# Mutations in a minibinder against 4-hydroxy-4-methyl-2-oxoglutarate aldolase

A loop tyrosine, surrounded by hydrophobic binder side chains, marks this site on 4-hydroxy-4-methyl-2-oxoglutarate aldolase from unclassified Betaproteobacteria. All structures and binding effects described here are computed predictions rather than measurements.

Target sequence: MTMFKTADLYDAHGDQVHVLAPMLRHFGGTQRFCGTIATLAVYEDNLLVHEQLKEPGKGRVIVIDGAGSLRAAIVGDILAQRAKDMGYVGFVINGCVRDVADCARIEIGLMAIAANPTRPKKKGFGERALPLAFGGVKFVPGDWLYADEDGVLVCARKLV

Starting binder, 85 residues: NYFLELFERLLAQLPPEVREEILREFLEAIERVEEEEEEDGEDGEDGEGDDEEDAEEYRLYRAFFEYRRRAQARYLAQLDAEQAQ

Computed backbone of the complex, before any changes:
């Protein structure tokens, strides 16, 4: 059941879904994707993204809270391709991405605030697997995320 | 201090009284990091300055992530309360 529309899910499931504020754009080759959530909290640093991608994706969506920093990208085409190869279905990023022309050719979801050519650090500061909050929505590891052209929904249970 | 600017944006999603509380605690933590750097540097030679700056940067990052976690916990609680209505 990957042929969903977020508007239909909202209409069918009402109070149980939570709608992310419209703060992100699509940069990936697909604009409709869903899966359970894996979380990263980082700041201008992508070492933990590299570490996450050593794990099988199992259809998960990686939600990255980069603290809303517009000063550096966290993910580019190399990590987007690696995520696809590992079985992740997408990224939802409170932060920036780079190499967006190449990212658009990769069949994975990739939502972020904006593009920025600046490279991140690789110091490893941050945490994995914590609940996150941004844009009026909680992102809890294991919850379900649904994204399409209209936006992002999060729900504690699987809807489709 | 660029941490302060970013941290204030992170706090903007919280009620004003919670914002002020966490901001005060963050500023105290930053001041403590700066005081620790002065103590560490009093006996150092010129060559040790680079190591001290790296150590200060590390401690500043730790403070930022600690208080970001606190702000996140308050925001999560706020969202839970709004959704329980």
């Amino acid at each position: 059941m990957t042929m969903f529309k977020t508007a239909d899910l909202y209409d069918a499931h009402g109070d149980q879904v939570h709608v992310l504020a419209p703060m992100l754009r699509h940069f990936g080759g697909t604009q409709r994707f869903c899966g359970t959530i894996a979380t990263l909290a980082v700041y201008e640093d992508n070492l933990l993204v590299h570490e996450q991608l050593k794990e099988p994706g199992k259809g998960r969506v990686i939600v990255i809270d980069g603290a809303g920093s517009l000063r550096a990208a966290i993910v580019g085409d190399i990590l987007a391709q690696r995520a696809k190869d590992m079985g992740y279905v997408g990224f939802v990023i409170n932060g920036c991405v780079r190499d967006v022309a190449d990212c658009a050719r990769i069949e994975i979801g990739l939502m972020a605030i904006a593009a920025n050519p600046t490279r991140p650090k690789k110091k490893g500061f941050g945490e994995r697997a914590l609940p996150l909050a941004f844009g009026g929505v909680k992102f809890v590891p294991g919850d379900w995320l649904y994204a399409d052209e209209d936006g992002v929904l999060v729900c504690a249970r699987k809807l489709v | 201090n660029y941490f302060l600017e970013l941290f204030e944006r992170l706090l903007a999603q919280l009620p004003p009284e919670v914002r002020e509380e966490i901001l005060r605690e963050f500023l105290e933590a930053i001041e403590r990091v700066e005081e620790e750097e002065e103590e560490d540097g009093e006996d150092g030679e010129d060559g040790e300055g680079d190591d001290e700056e790296d150590a200060e940067e590390y401690r500043l990052y730790r403070a930022f992530f600690e208080y970001r976690r606190r702000a996140q916990a308050r925001y999560l609680a706020q969202l839970d309360a709004e959704q329980a209505q």

The binder's first and third helices meet at that tyrosine, target Tyr43. The third helix also spans the target's Phe125 loop and the strands bearing Asp65, Ala133 and Lys138. Each candidate mutates the baseline, meaning the leading binder at that point.

## 1. Leu6 to Phe and Gln83 to Leu

With Leu6 to Phe and Gln83 to Leu, predicted binding is much weaker. Leu6 rests against target Tyr43 and Ala67, while Gln83 hydrogen-bonds to target His18, which leucine's side chain cannot do. The candidate has no reliable placement, and neither mutation can be singled out.

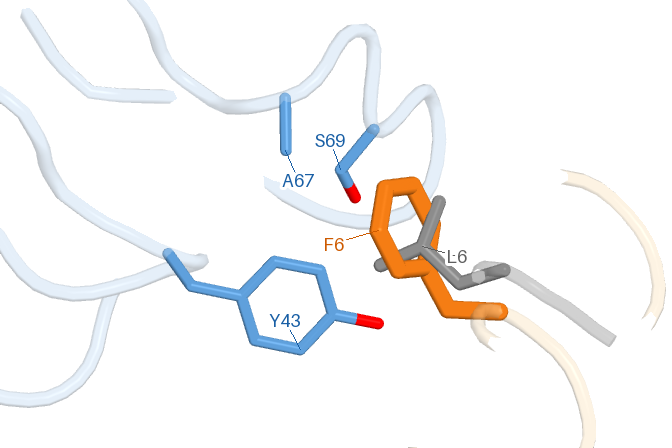
Leu6 to Phe, with the old side chain gray, the new one orange, and target Tyr43, Ala67 and Ser69 blue. These views use one predicted model apiece and draw its polar contacts as dashes; the text counts only contacts that most of the models share.

## 2. Phe65 to Gln and Leu76 to Val

Combining Phe65 to Gln with Leu76 to Val decreases predicted affinity. Phe65 lies against target Val42, Tyr43, Phe125 and Gly126, whereas glutamine only grazes Gly126 and Glu127. Valine keeps target Lys138 but loses Pro131 and Ala133. Reduced hydrophobic coverage at either position could be responsible.

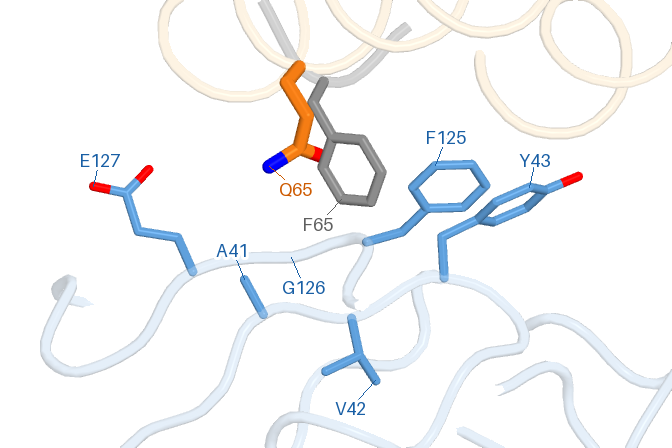
Phe65 to Gln near target Val42, Tyr43, Phe125, Gly126 and Glu127.

## 3. Leu79 to Val

Leu79 to Val comes out behind in the prediction. Leucine in the third helix covers target Gly136, Val137 and Lys138, and the mutant's position is uncertain. Valine may be too short, and its branching near the backbone suits helices less well.

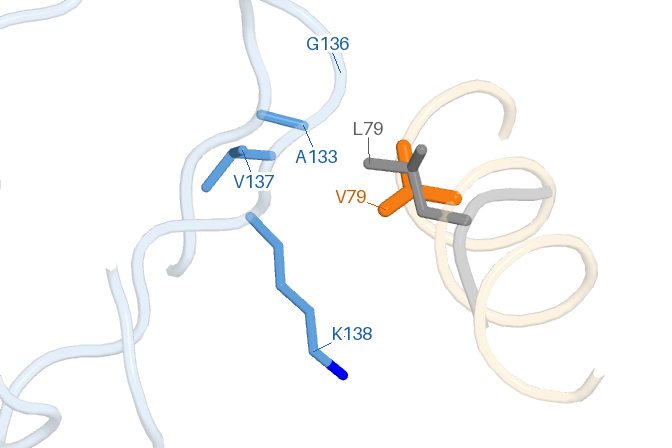
Leu79 to Val beside target Gly136, Val137 and Lys138.

## 4. Leu6 to Tyr and Phe65 to Ser

Leu6 to Tyr with Phe65 to Ser leaves predicted binding about level. Tyr6 retains leucine's contacts, reaches target Ser69 and hydrogen-bonds to target Glu44, while Ser65 gives up phenylalanine's contacts. Binder Glu5 and Glu57 gain salt bridges to target Arg71 and Lys123, respectively. Gains and losses may cancel, and the baseline stays.

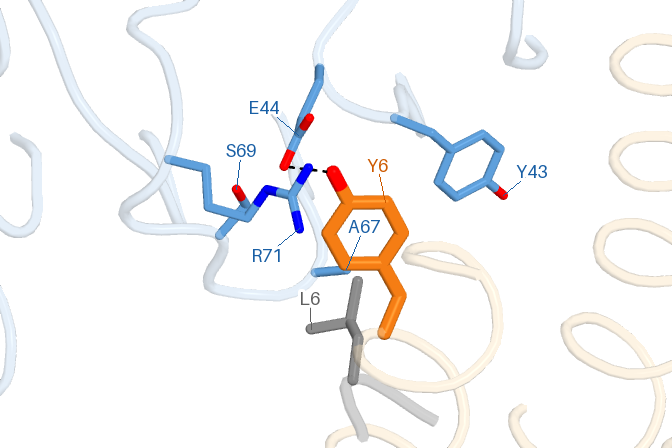
Leu6 to Tyr among target Tyr43, Glu44, Ala67 and Ser69.

## 5. Tyr2 to Trp and Arg68 to Tyr

The predicted effect of Tyr2 to Trp plus Arg68 to Tyr is negative. Tyr2 touches target Tyr43 and Arg71. Arg68 forms a salt bridge with target Asp65 and hydrogen-bonds to the backbone there and at Val42. No dependable complex emerges; losing that charge pair is plausibly costly, but tryptophan's bulk could also contribute.

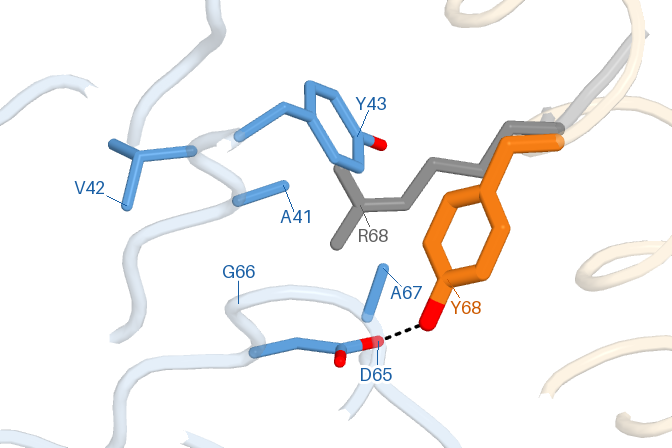
Arg68 to Tyr near target Ala41, Val42, Asp65 and Ala67.

## 6. Gln72 to Asp

Gln72 to Asp sharply decreases predicted affinity and leaves the binding geometry unresolved. Glutamine lies against target Ala133 and hydrogen-bonds to its backbone. Aspartate is shorter, negatively charged and lacks a side-chain donor, so it probably cannot reproduce that interaction.

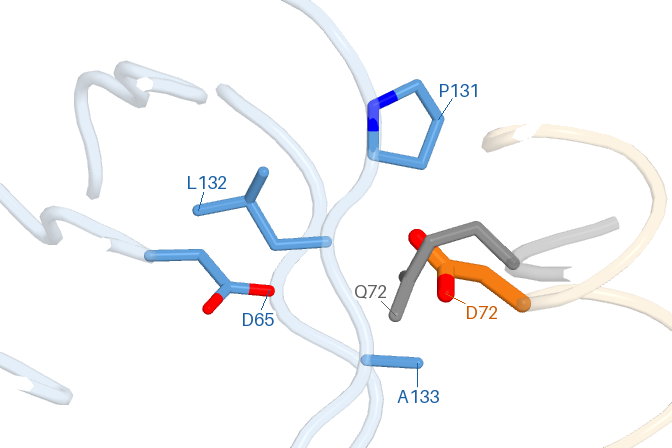
Gln72 to Asp near target Asp65, Pro131, Leu132 and Ala133.

## 7. Phe65 to Met and Arg68 to Lys

Phe65 to Met together with Arg68 to Lys comes out far behind in the prediction, without a credible placement. Methionine lacks the ring that contacts target Tyr43 and Phe125. Lysine keeps a charge suited to target Asp65 but lacks arginine's broad hydrogen-bonding group. Either difference may matter.

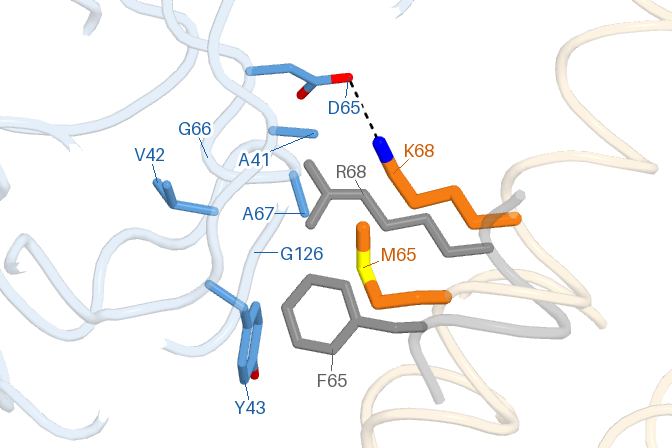
Phe65 to Met and Arg68 to Lys near target Val42, Tyr43, Asp65 and Gly126.

## 8. Tyr58 to Phe

For Tyr58 to Phe, predicted affinity is essentially unchanged. Both rings in the third helix rest on target Phe125, suggesting that the hydroxyl adds little. The baseline keeps tyrosine.

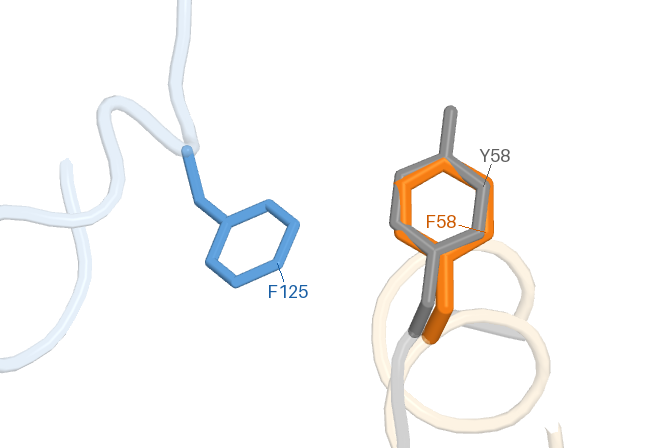
Tyr58 to Phe beside target Phe125.

## 9. Arg62 to Thr and Gln83 to Tyr

With Arg62 to Thr and Gln83 to Tyr, predicted binding is stronger. Arg62 has no persistent target contact, and threonine only brushes target Phe125. Tyr83 stays against target His18 without glutamine's hydrogen bond, and adds contact with target Lys138 and a bond to its backbone. The ring's wider reach may help, although the mutations are not separated. Both enter the baseline.

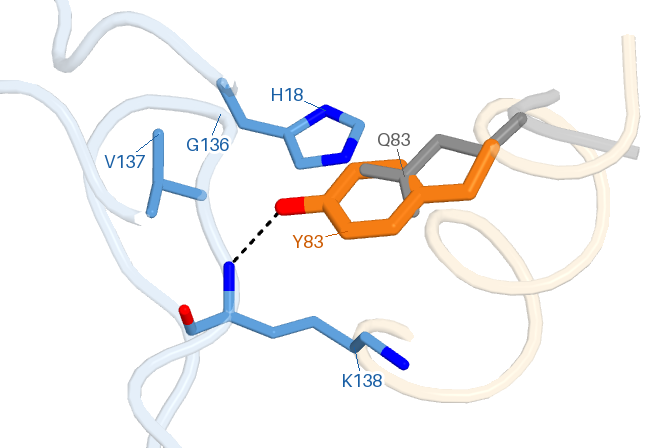
Gln83 to Tyr near target His18 and Lys138.

## 10. Phe65 to Met and Tyr83 to Arg

Predicted affinity decreases with Phe65 to Met and Tyr83 to Arg. Methionine makes only marginal contact with target Tyr43 and Gly126. Arg83 keeps target His18 but brings positive charge close to Lys138, and binder Arg69 loses its salt bridge to target Glu127. Poorer packing and repulsion could both contribute.

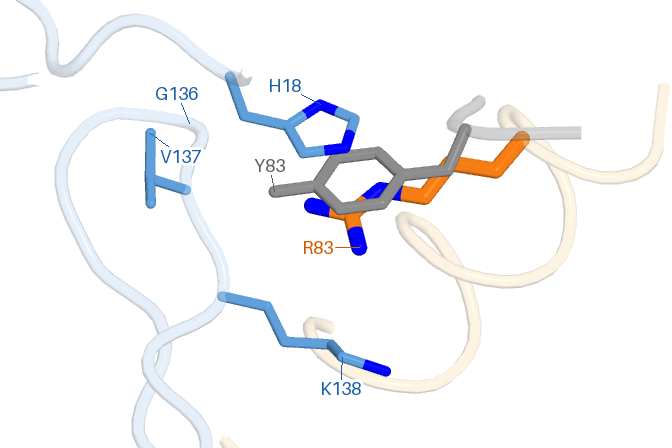
Tyr83 to Arg near target His18 and Lys138.

## 11. Tyr61 to Thr

Tyr61 to Thr has a roughly neutral predicted effect and is not retained. Threonine preserves contact with target Phe125 but loses the hydrogen bond to target Lys121, which therefore appears dispensable.

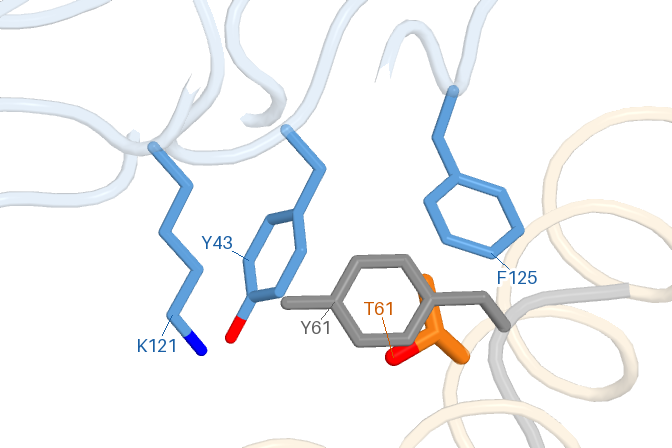
Tyr61 to Thr near target Lys121 and Phe125.

## 12. Arg69 to Lys and Leu79 to Lys

Arg69 to Lys with Leu79 to Lys makes predicted binding much weaker, and the arrangement becomes uncertain. Lysine could in principle preserve Arg69's salt bridge to target Glu127. At position 79 it replaces a hydrophobic contact with a charge near target Lys138, the likelier problem, though not an isolated one.

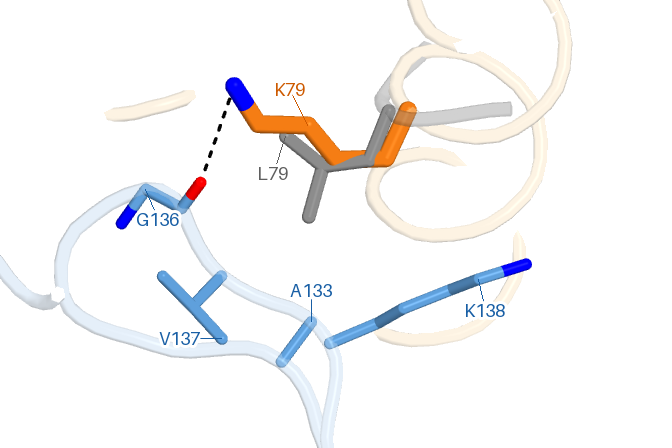
Leu79 to Lys beside target Gly136, Val137 and Lys138.

## 13. Tyr83 to Arg

Tyr83 to Arg alone comes out behind in the prediction. Arginine hydrogen-bonds to target His18 and the Gly136 backbone, but loses tyrosine's packing and hydrogen bond with Lys138. The neutral ring apparently suits this lysine's surroundings better.

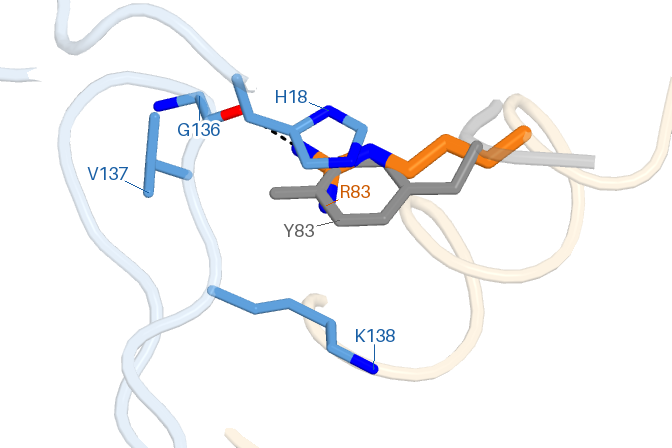
Tyr83 to Arg near target His18, Gly136 and Lys138.

## 14. Gln13 to Pro

Gln13 to Pro increases predicted affinity and joins the baseline. Neither residue in this binder loop touches the target consistently, so contacts do not explain the gain. Proline may stiffen the loop after the first helix.

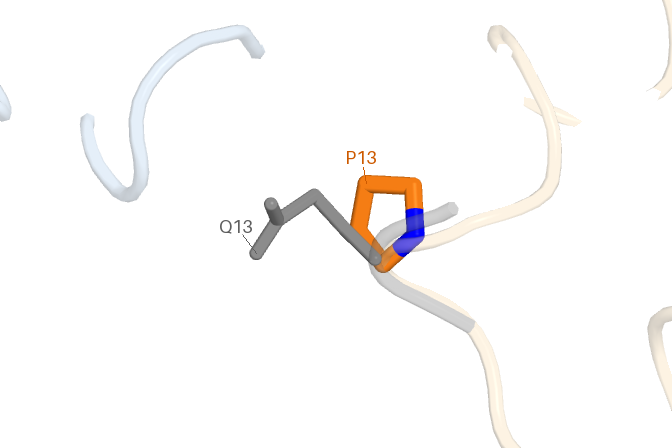
Gln13 to Pro, with no target residue close enough to be drawn.

## 15. Tyr75 to Thr

Tyr75 to Thr has a negative predicted effect. Threonine still touches target Ala133, but the hydrogen bond to the target's Gly136 backbone disappears. Tyrosine's length probably lets it serve both partners.

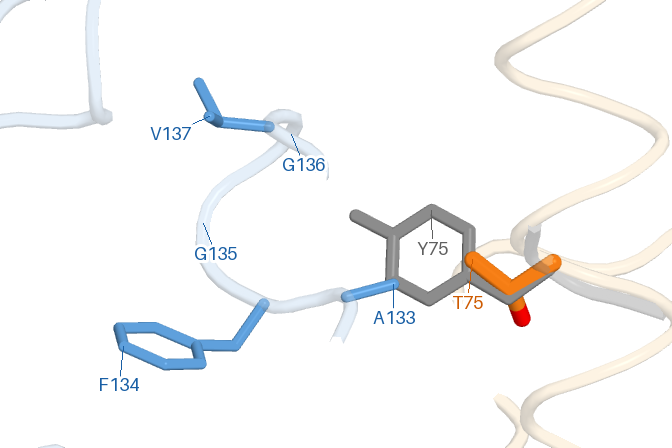
Tyr75 to Thr near target Ala133 and Gly136.

## 16. Leu6 to Ala

Leu6 to Ala comes out ahead in the prediction and is carried forward. Both residues contact target Tyr43, but the binder's Tyr2 backbone now hydrogen-bonds to Tyr43, and binder Arg9 to the target's Ala67 backbone. Alanine may let the first helix settle closer, although the earlier tyrosine candidate shows that a large residue can also be accommodated.

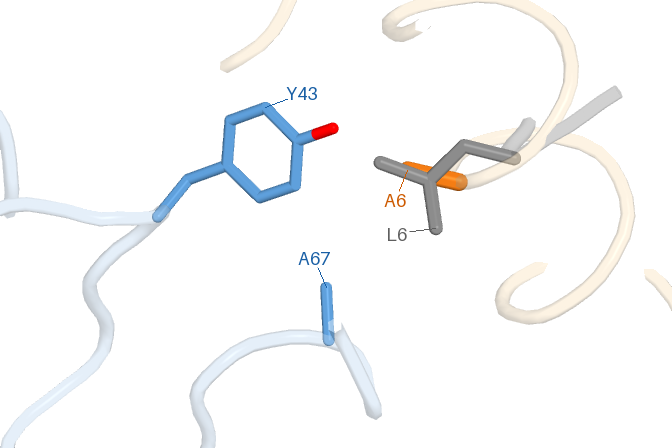
Leu6 to Ala beside target Tyr43 and Ala67.

## 17. Tyr61 to Thr

On the updated baseline, Tyr61 to Thr leaves predicted affinity about the same. Contact with target Phe125 again survives while the bond to target Lys121 is lost, suggesting a tolerant position. Tyrosine remains.

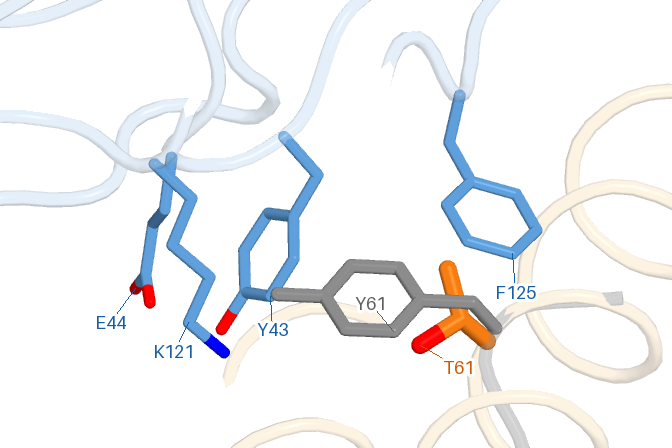
Tyr61 to Thr near target Tyr43, Lys121 and Phe125.

## 18. Arg68 to Gln and Asp80 to Tyr

With Arg68 to Gln and Asp80 to Tyr, predicted binding is far weaker. The mutations remove the charges paired with target Asp65 and Lys138, respectively, and no trustworthy placement results. Either salt bridge could account for the loss.

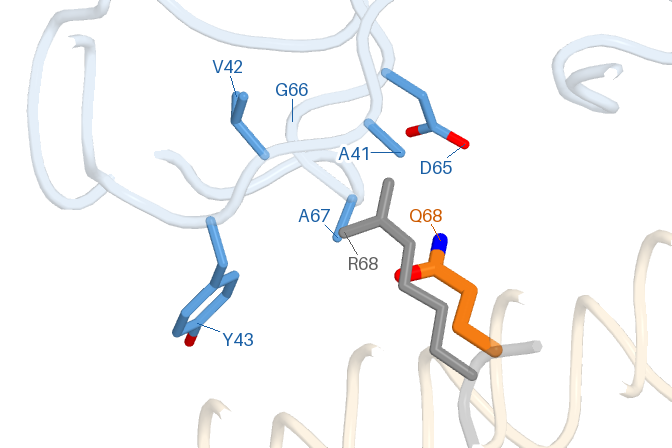
Arg68 to Gln near target Ala41, Val42 and Asp65.

## The final design and what the target favors

Candidate 16 is the best overall, carrying Leu6 to Ala, Gln13 to Pro, Arg62 to Thr and Gln83 to Tyr. Its interface is modelled with confidence, and its predicted binding is much stronger than the starting binder's.

Final sequence: NYFLEAFERLLAPLPPEVREEILREFLEAIERVEEEEEEDGEDGEDGEGDDEEDAEEYRLYTAFFEYRRRAQARYLAQLDAEYAQ

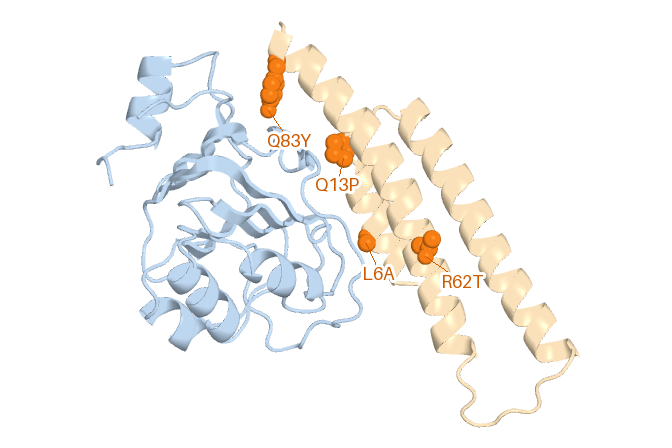
The final complex, with the target pale blue, the binder pale orange and side chains that differ from the start as orange spheres.

The predictions favor a binder whose third helix matches the target's exposed backbone: Gln72 bonding to Ala133, Tyr75 to Gly136 and Tyr83 to Lys138, with Leu79 supplying hydrophobic cover. Binder Arg68 facing target Asp65 also appears valuable, since every candidate replacing it falls behind, though always alongside another mutation.

Around target Tyr43 and Phe125, the predictions favor hydrophobic contact, with binder Phe65 touching both, although its loss is tolerated in combination with Tyr6. Alanine is preferred to leucine at binder position 6, and proline to glutamine at 13, while positions 58 and 61 accept the substitutions tried. The changes to avoid are aspartate at 72, shorter side chains at 75 or 79, and added positive charge near target Lys138.